# Reading a minibinder interface on FlgN

The target is the bacterial flagellar export chaperone FlgN: MADQLLPLLDQQLSHLQSLHQVMKNEELLLGYPRVPQSPFQEATEQKRFLVAAIGHNETRRQALEQESGLCAPYENNEVMHTVWNAIKDLTTTLKEMNYRNHQMLKLHMQFNQERLDFMKKHNNQATYGSDGQESRTPVLGKKISV

The starting design is a minibinder of 93 residues: PPVKDMTEEQVIEKIADFLGNLIKIFIDGYDNGETAEEVSKKLSDFLEFSGQYEVFLEIKEYHPDIVEKHKDLIDLSLFLVKFMVFSLAMGPF

The predicted pose of the binder on its target:
Amino acid sequence: MADQLLPLLDQQLSHLQSLHQVMKNEELLLGYPRVPQSPFQEATEQKRFLVAAIGHNETRRQALEQESGLCAPYENNEVMHTVWNAIKDLTTTLKEMNYRNHQMLKLHMQFNQERLDFMKKHNNQATYGSDGQESRTPVLGKKISV
Amino acid sequence: PPVKDMTEEQVIEKIADFLGNLIKIFIDGYDNGETAEEVSKKLSDFLEFSGQYEVFLEIKEYHPDIVEKHKDLIDLSLFLVKFMVFSLAMGPF
């Protein structure tokens, strides 16, 4: 039982590291004035898979703690304690990234709402190109389009 | 007028209203701290009871050239709504 816990912690850290890369990609894609749809959908699908895997492993971790009597932060095992601290630190980083990415997504939705309102009033005014790569100046493009 | 007889201006108004109302559900849900379940219920109720989704589907059938003309904005609007549903359902991540 205790010999299963360290491999589980290593797997959890690996999942969180993968999620970190996916969320950095998500952040990059949200930096464009128009979100590139296919890459963003792929990133979202990867994120969904990793969040589910992380949740499953957290449930397993809690079960193994109950069976073994071991408890986070595993202070009596230096290796497990080190891995646990890495998990905790990365989770905090990911929560902060998630908040920022949601704020960026909300800005895109608000901008998209303004474009829909403009389309309705002017009935033919599409300001975007077909590929979403028309502007390479995200901050300027957003402010000008508002 | 029946959807097939709508002018381009009328078609665009219906598209913008439908997509705008979809997006508003998520903006309001985010601002009000609503759960994914609460937002999904509002989305489901809007799609089922507003009649706007049915009109949007008829527009795609009878006015595909107008839909194609505005494809990028329509696709992006629908994609943002889909992504926000996934994001809310995943909780703090």

The site on FlgN is mostly helical. Binder helix 1 lies along the target stretch from His102 to Asn123, where nonpolar Met109, Leu116 and Met119 sit among polar and positively charged side chains. Binder helix 4 touches that same stretch and also a second one, from target Gln37 to Val51. At the binder's tip, Phe93 reaches from a loop to target Leu19, Val51 and Leu94.

All structures and outcomes here come from computation, and no affinity has been measured. Each variant makes one or two swaps in the binder and is compared with the working design, the best one so far.

## Helix 4 and the middle of the site

What happens when F86A and S87W shrink one side chain on helix 4 and enlarge its neighbor?

Prediction: The variant comes out ahead and becomes the working design. Binder Ser87 touches only target His102, with which it forms a hydrogen bond. Trp87 spreads across target Glu26, Phe40, Asn101, His102 and Leu105 and hydrogen bonds to Thr44. Binder Ala86 only grazes that threonine, against which Phe86 rested. The large indole plausibly fills space that serine leaves empty, though the paired swaps cannot be credited separately.

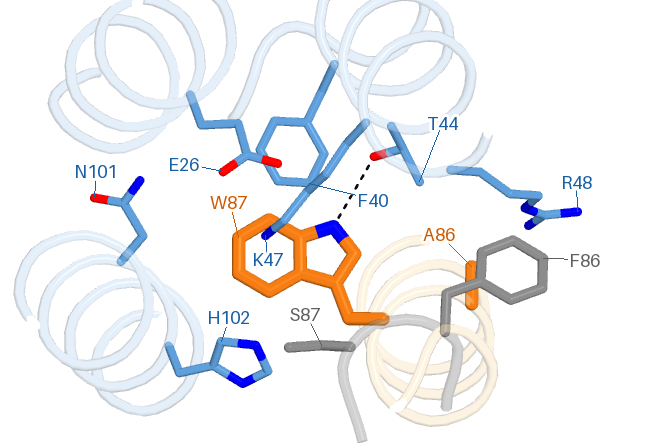
S87W and F86A near target Glu26, Phe40, Thr44 and His102, with old side chains in gray, new ones in orange and target residues in blue. These views use one predicted model apiece and draw its polar contacts as dashes; a bond that most other predictions lack is treated as absent in the text.

How does S77V, a nonpolar swap earlier in helix 4, fare?

Prediction: Binding is expected to stay about the same, so Ser77 remains. Its hydrogen bond to target Asn112 gives way to simple packing by valine. Elsewhere, backbone hydrogen bonds to target Asn98 appear while the one to Gln113 disappears, so gains and losses may cancel.

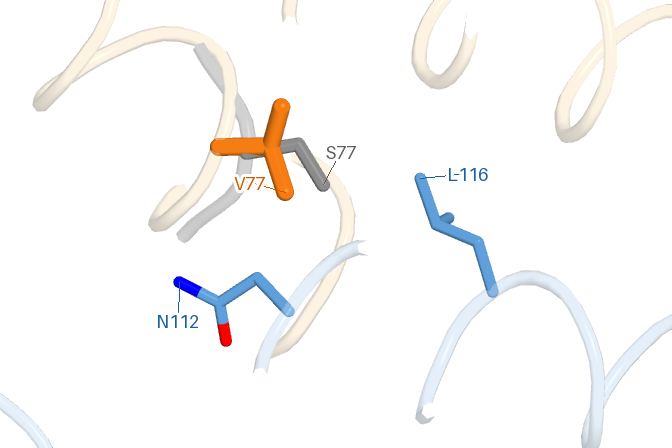
S77V beside target Asn112 and Leu116.

What if each contacting helix gains a hydroxyl group, through I27T and F83Y?

Prediction: This pair is predicted to bind worse and is set aside. Binder Thr27 keeps isoleucine's contact with target Met109 but loses Gln110. Binder Tyr83 leaves target Gln41, reaches Leu105 and hydrogen bonds to Glu26, which binder Trp87 no longer touches. Either swap could be responsible, and a new hydrogen bond evidently guarantees no overall gain.

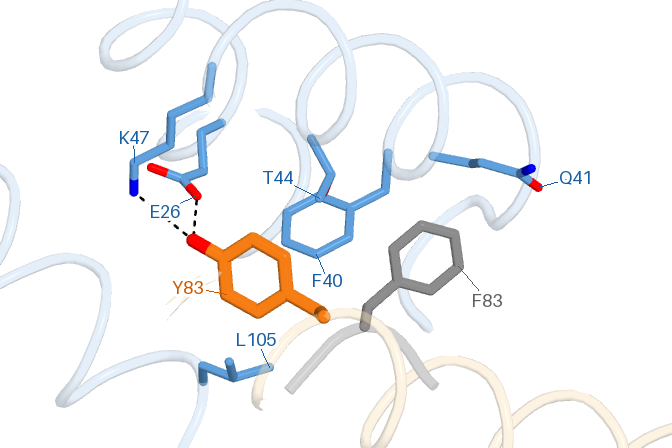
F83Y among target Glu26, Phe40, Gln41, Thr44 and Leu105.

## Around target His102, Lys106 and Arg115

What follows from D31H, which puts histidine in place of an acid on helix 1?

Prediction: The swap is predicted to diminish binding, and Asp31 stays. The aspartate forms a salt bridge with target Lys106, whereas histidine finds no lasting partner. Being mostly uncharged at neutral pH, it is probably a poor substitute opposite this lysine.

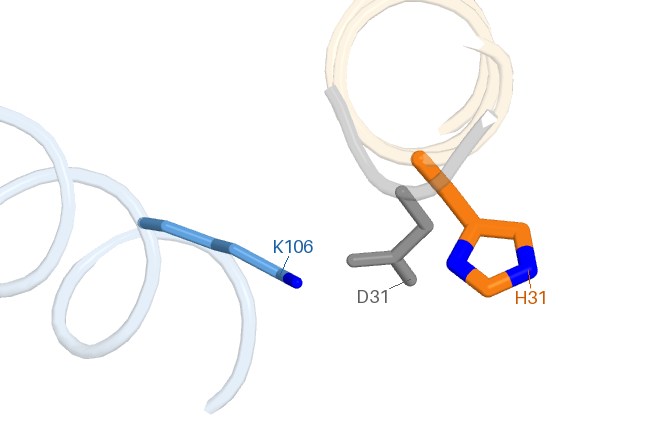
D31H opposite target Lys106.

How does a different aromatic ring do on helix 4, with W87F?

Prediction: Phenylalanine comes out behind, so the working design keeps Trp87. The smaller ring touches target Asn98, Asn101 and His102 but gives up Glu26, Phe40 and Leu105. It also lacks the indole NH, and the hydrogen bond to target Thr44 is gone. Both reach and hydrogen bonding may matter.

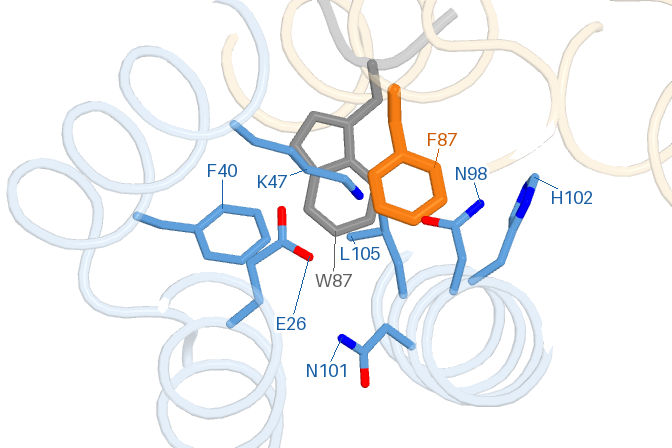
W87F with target Glu26, Phe40, Asn98, Asn101, His102 and Leu105.

And L76D, which trades a nonpolar side chain on helix 4 for a negative charge?

Prediction: This swap is predicted to boost binding and joins F86A and S87W in the working design. Binder Leu76 simply leans on target Asn112. Asp76 instead forms salt bridges with target Arg34 and Arg115 and a hydrogen bond with Gln37. A carboxylate appears to suit this positive, polar patch, where it links both stretches of the target.

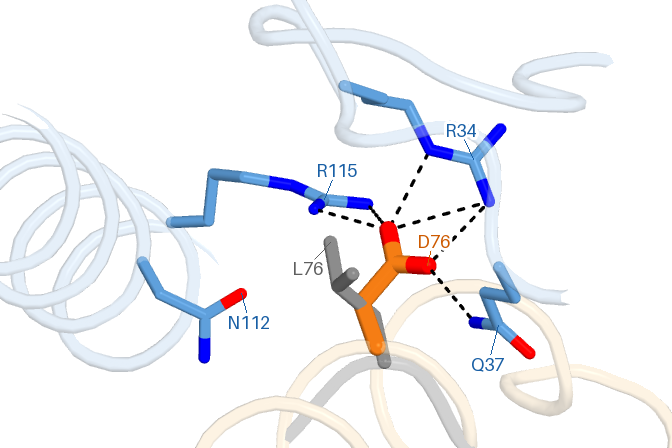
L76D among target Arg34, Gln37, Asn112 and Arg115.

## Facing target Gln37 to Arg48

With Asp76 now in the binder, what does W87F do?

Prediction: The variant is again predicted to bind worse, and Trp87 is retained. This time phenylalanine holds on to target Glu26, Asn101, His102 and Leu105, but it misses Phe40 and the hydrogen bond to Thr44. Preserving most of the packing does not seem to be enough.

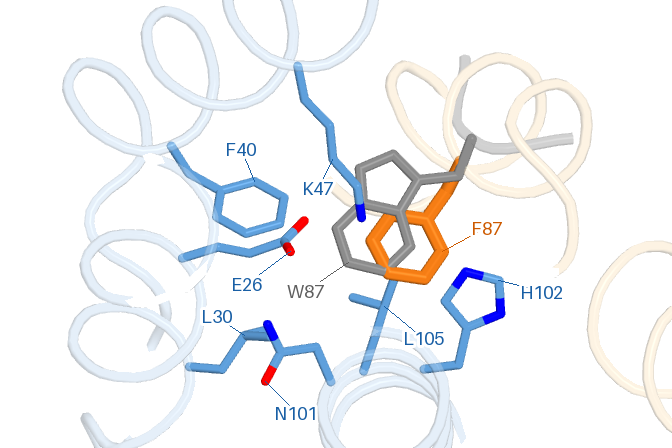
W87F beside target Glu26, Phe40, Asn101, His102 and Leu105.

What about A86V, which adds a little bulk next door?

Prediction: The two designs come out about level, leaving Ala86 in place. Alanine only brushes target Thr44 and Arg48, while valine settles against Thr44. That firmer contact brings no evident advantage, which suggests that this position contributes little.

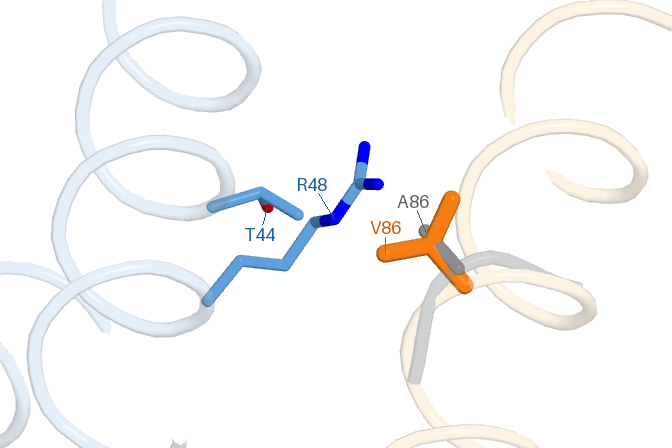
A86V next to target Thr44 and Arg48.

Where does F79P, in the middle of helix 4, leave the design?

Prediction: It comes out far behind, and Phe79 stays. Both residues touch target Gln37, so their own contacts do not explain the size of the drop. Proline lacks the backbone NH that a helix uses for hydrogen bonding and may distort this one. Contacts do shift elsewhere: among other changes, binder Asp76 loses its hydrogen bond to target Gln37, and binder Gly20 its backbone bond to target Gln113.

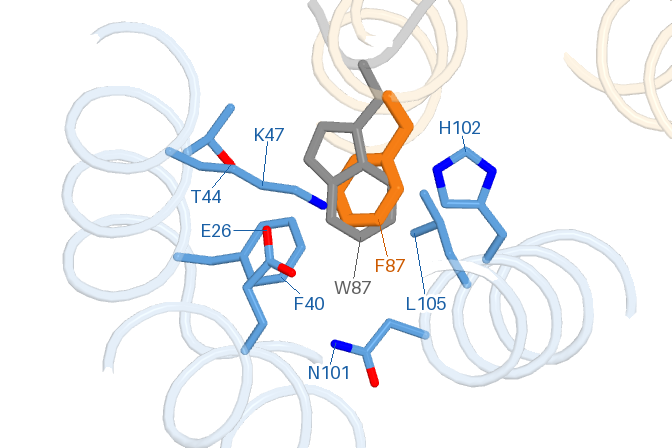
F79P near target Gln37 and Gln41.

## Along the target helix from Asn101 to Asn124

What comes of combining L73I and W87F, both on helix 4?

Prediction: Together they are predicted to diminish binding, and neither is kept. Binder Ile73 retains leucine's contacts with target Arg115 and Leu116 but loses Met119. Binder Phe87 touches all of tryptophan's packing partners and adds a backbone hydrogen bond to target His102. The bond to target Thr44 is missing, as in the earlier W87F variants, making it a plausible common cause.

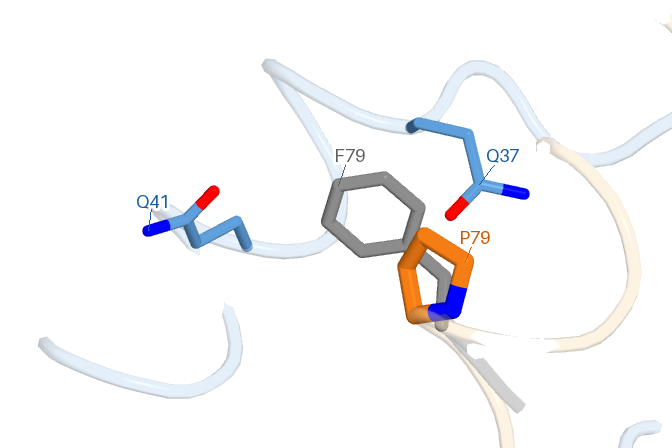
W87F surrounded by target Glu26, Phe40, Thr44, Asn101, His102 and Leu105.

Suppose L73I is paired instead with Q10E, on helix 1?

Prediction: Modelled binding is essentially unchanged, and the working design stands. Neither glutamine nor glutamate at binder position 10 makes steady contact with FlgN, and Ile73 again lets go of target Met119. That loss seems tolerable, which points to W87F as the likelier burden in the previous variant.

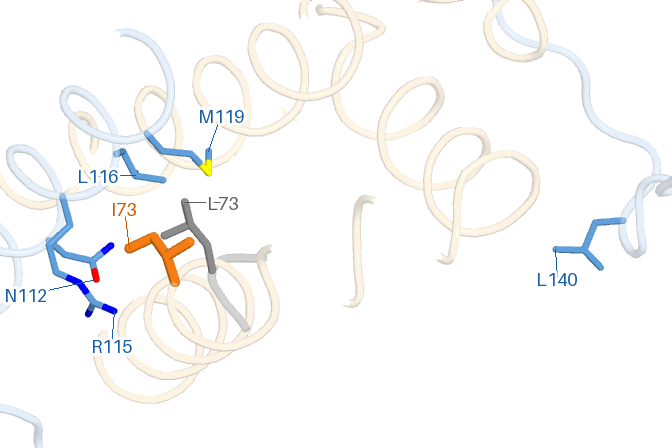
L73I near target Arg115, Leu116 and Met119.

How does the interface respond to L80K, a positive charge on helix 4?

Prediction: The lysine variant is predicted to bind worse, so Leu80 remains. Leucine nestles against target His108, Met109 and Asn112. Lysine keeps His108 and hydrogen bonds to Asn112 but loses Met109, while binder Asp76 shifts its hydrogen bond from target Gln37 to Asn112. The likely costs are lost nonpolar packing and a charge partly withdrawn from water.

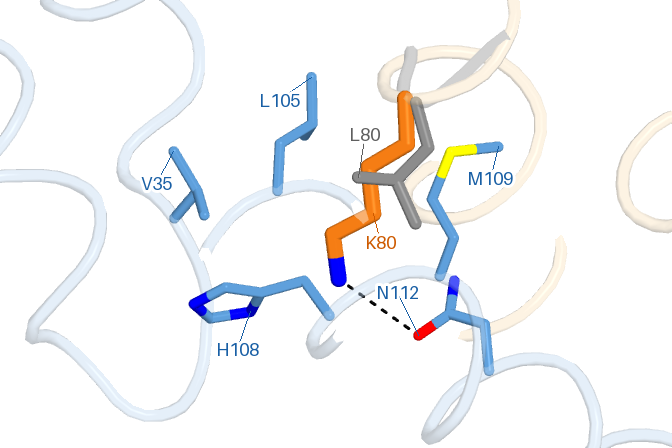
L80K facing target His108, Met109 and Asn112.

What if that position takes valine, L80V, alongside E9L on helix 1?

Prediction: The pair comes out behind and is not carried forward. Binder Val80 keeps target Met109 and gains Leu105 but loses His108 and Asn112. Binder Leu9 touches target Asn123, where glutamate also reaches Asn124. Valine may be too short to replace leucine, although the effect of E9L cannot be separated out.

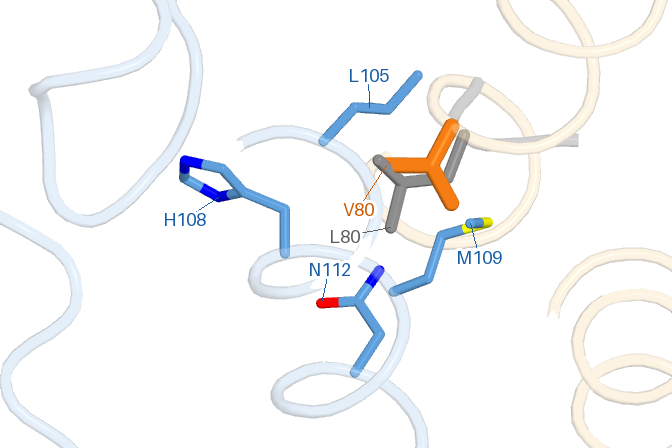
L80V with target Leu105, His108, Met109 and Asn112.

What do E9D and F26R do together on helix 1?

Prediction: They are predicted to diminish binding, and both are dropped. Binder Asp9 hydrogen bonds to target Asn123 but loses Asn124. Binder Arg26 touches target Met109 as phenylalanine does, though a charged group is probably a less suitable neighbor for methionine. Farther away, binder Trp87 loses target Glu26 and binder Phe93 loses target Leu16. The contacts do not single out either swap.

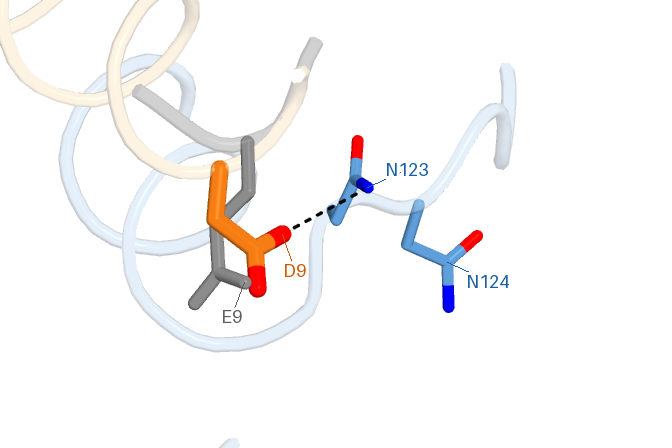
E9D beside target Asn123 and Asn124.

## Opposite target Phe40 and Lys120

How does F83M, a flexible chain in place of a ring on helix 4, compare?

Prediction: This variant is predicted to bind better and becomes the working design. Binder Met83 keeps phenylalanine's contacts with target Phe40 and Gln41 and adds Thr44. Binder Trp87, one turn away, now packs against that threonine as well as hydrogen bonding to it, and binder Glu9 gains a backbone hydrogen bond to target Asn123. Methionine may fit beside the bulky indole more easily than a rigid ring does.

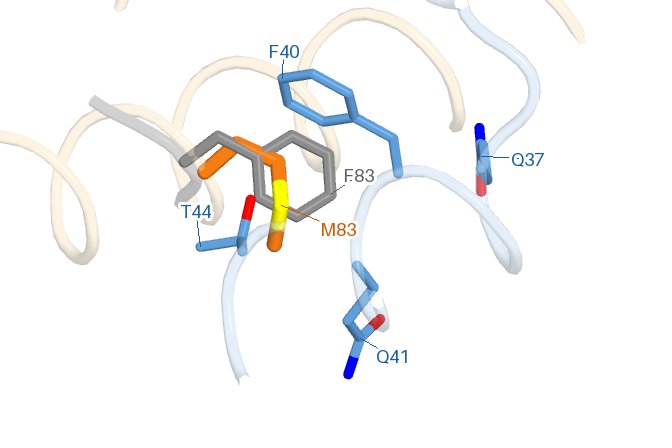
F83M among target Gln37, Phe40, Gln41 and Thr44.

What is the effect of D17H on helix 1?

Prediction: Computed binding is about the same, and Asp17 stays. Its salt bridge to target Lys120 disappears, and histidine makes no steady contact in return. The contacts do not explain why this is tolerated when D31H is not, a reminder that salt bridges in a model need not be equally valuable.

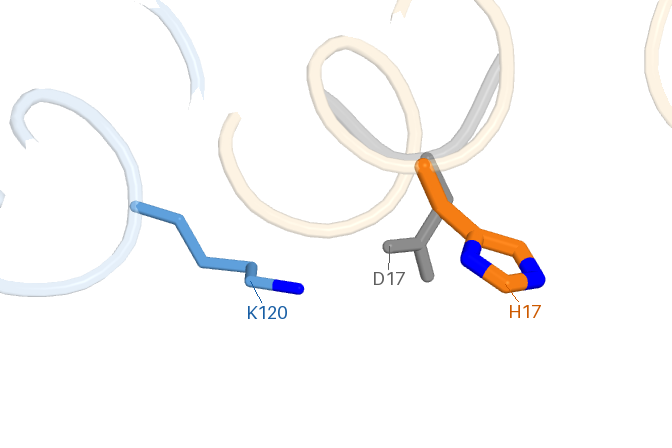
D17H opposite target Lys120.

## The whole interface

The best design carries L76D, F83M, F86A and S87W. It is predicted to bind far better than the start, with a confidently modelled interface.

Its sequence is: PPVKDMTEEQVIEKIADFLGNLIKIFIDGYDNGETAEEVSKKLSDFLEFSGQYEVFLEIKEYHPDIVEKHKDLIDDSLFLVKMMVAWLAMGPF

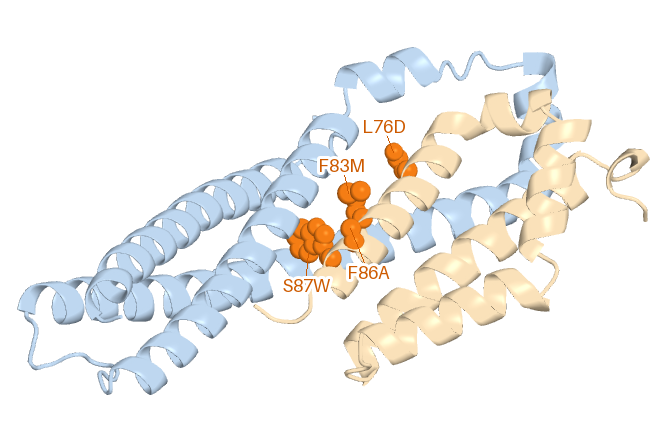
The final complex, with FlgN in pale blue, the binder in pale orange and the side chains changed by L76D, F83M, F86A and S87W as orange spheres.

The predictions favor a binder whose helix 4 combines packing with well-placed polar groups. They prefer tryptophan at position 87, spanning target Phe40 and His102 and hydrogen bonding to Thr44, with flexible methionine nearby at binder position 83. A small residue suffices at 86. They also favor aspartate at 76, between target Arg34 and Arg115, and leucine at 80, against target Met109.

On helix 1, the predictions favor keeping Asp31 opposite target Lys106. Nonpolar Phe26 and Ile27 also look worth keeping near target Met109, though that evidence comes from paired swaps. Binder positions 10, 17, 73 and 77 tolerate the swaps tried. The predictions weigh against phenylalanine at 87, lysine at 80, histidine at 31 and, most strongly, proline at 79, within the helix that runs through the center of the interface.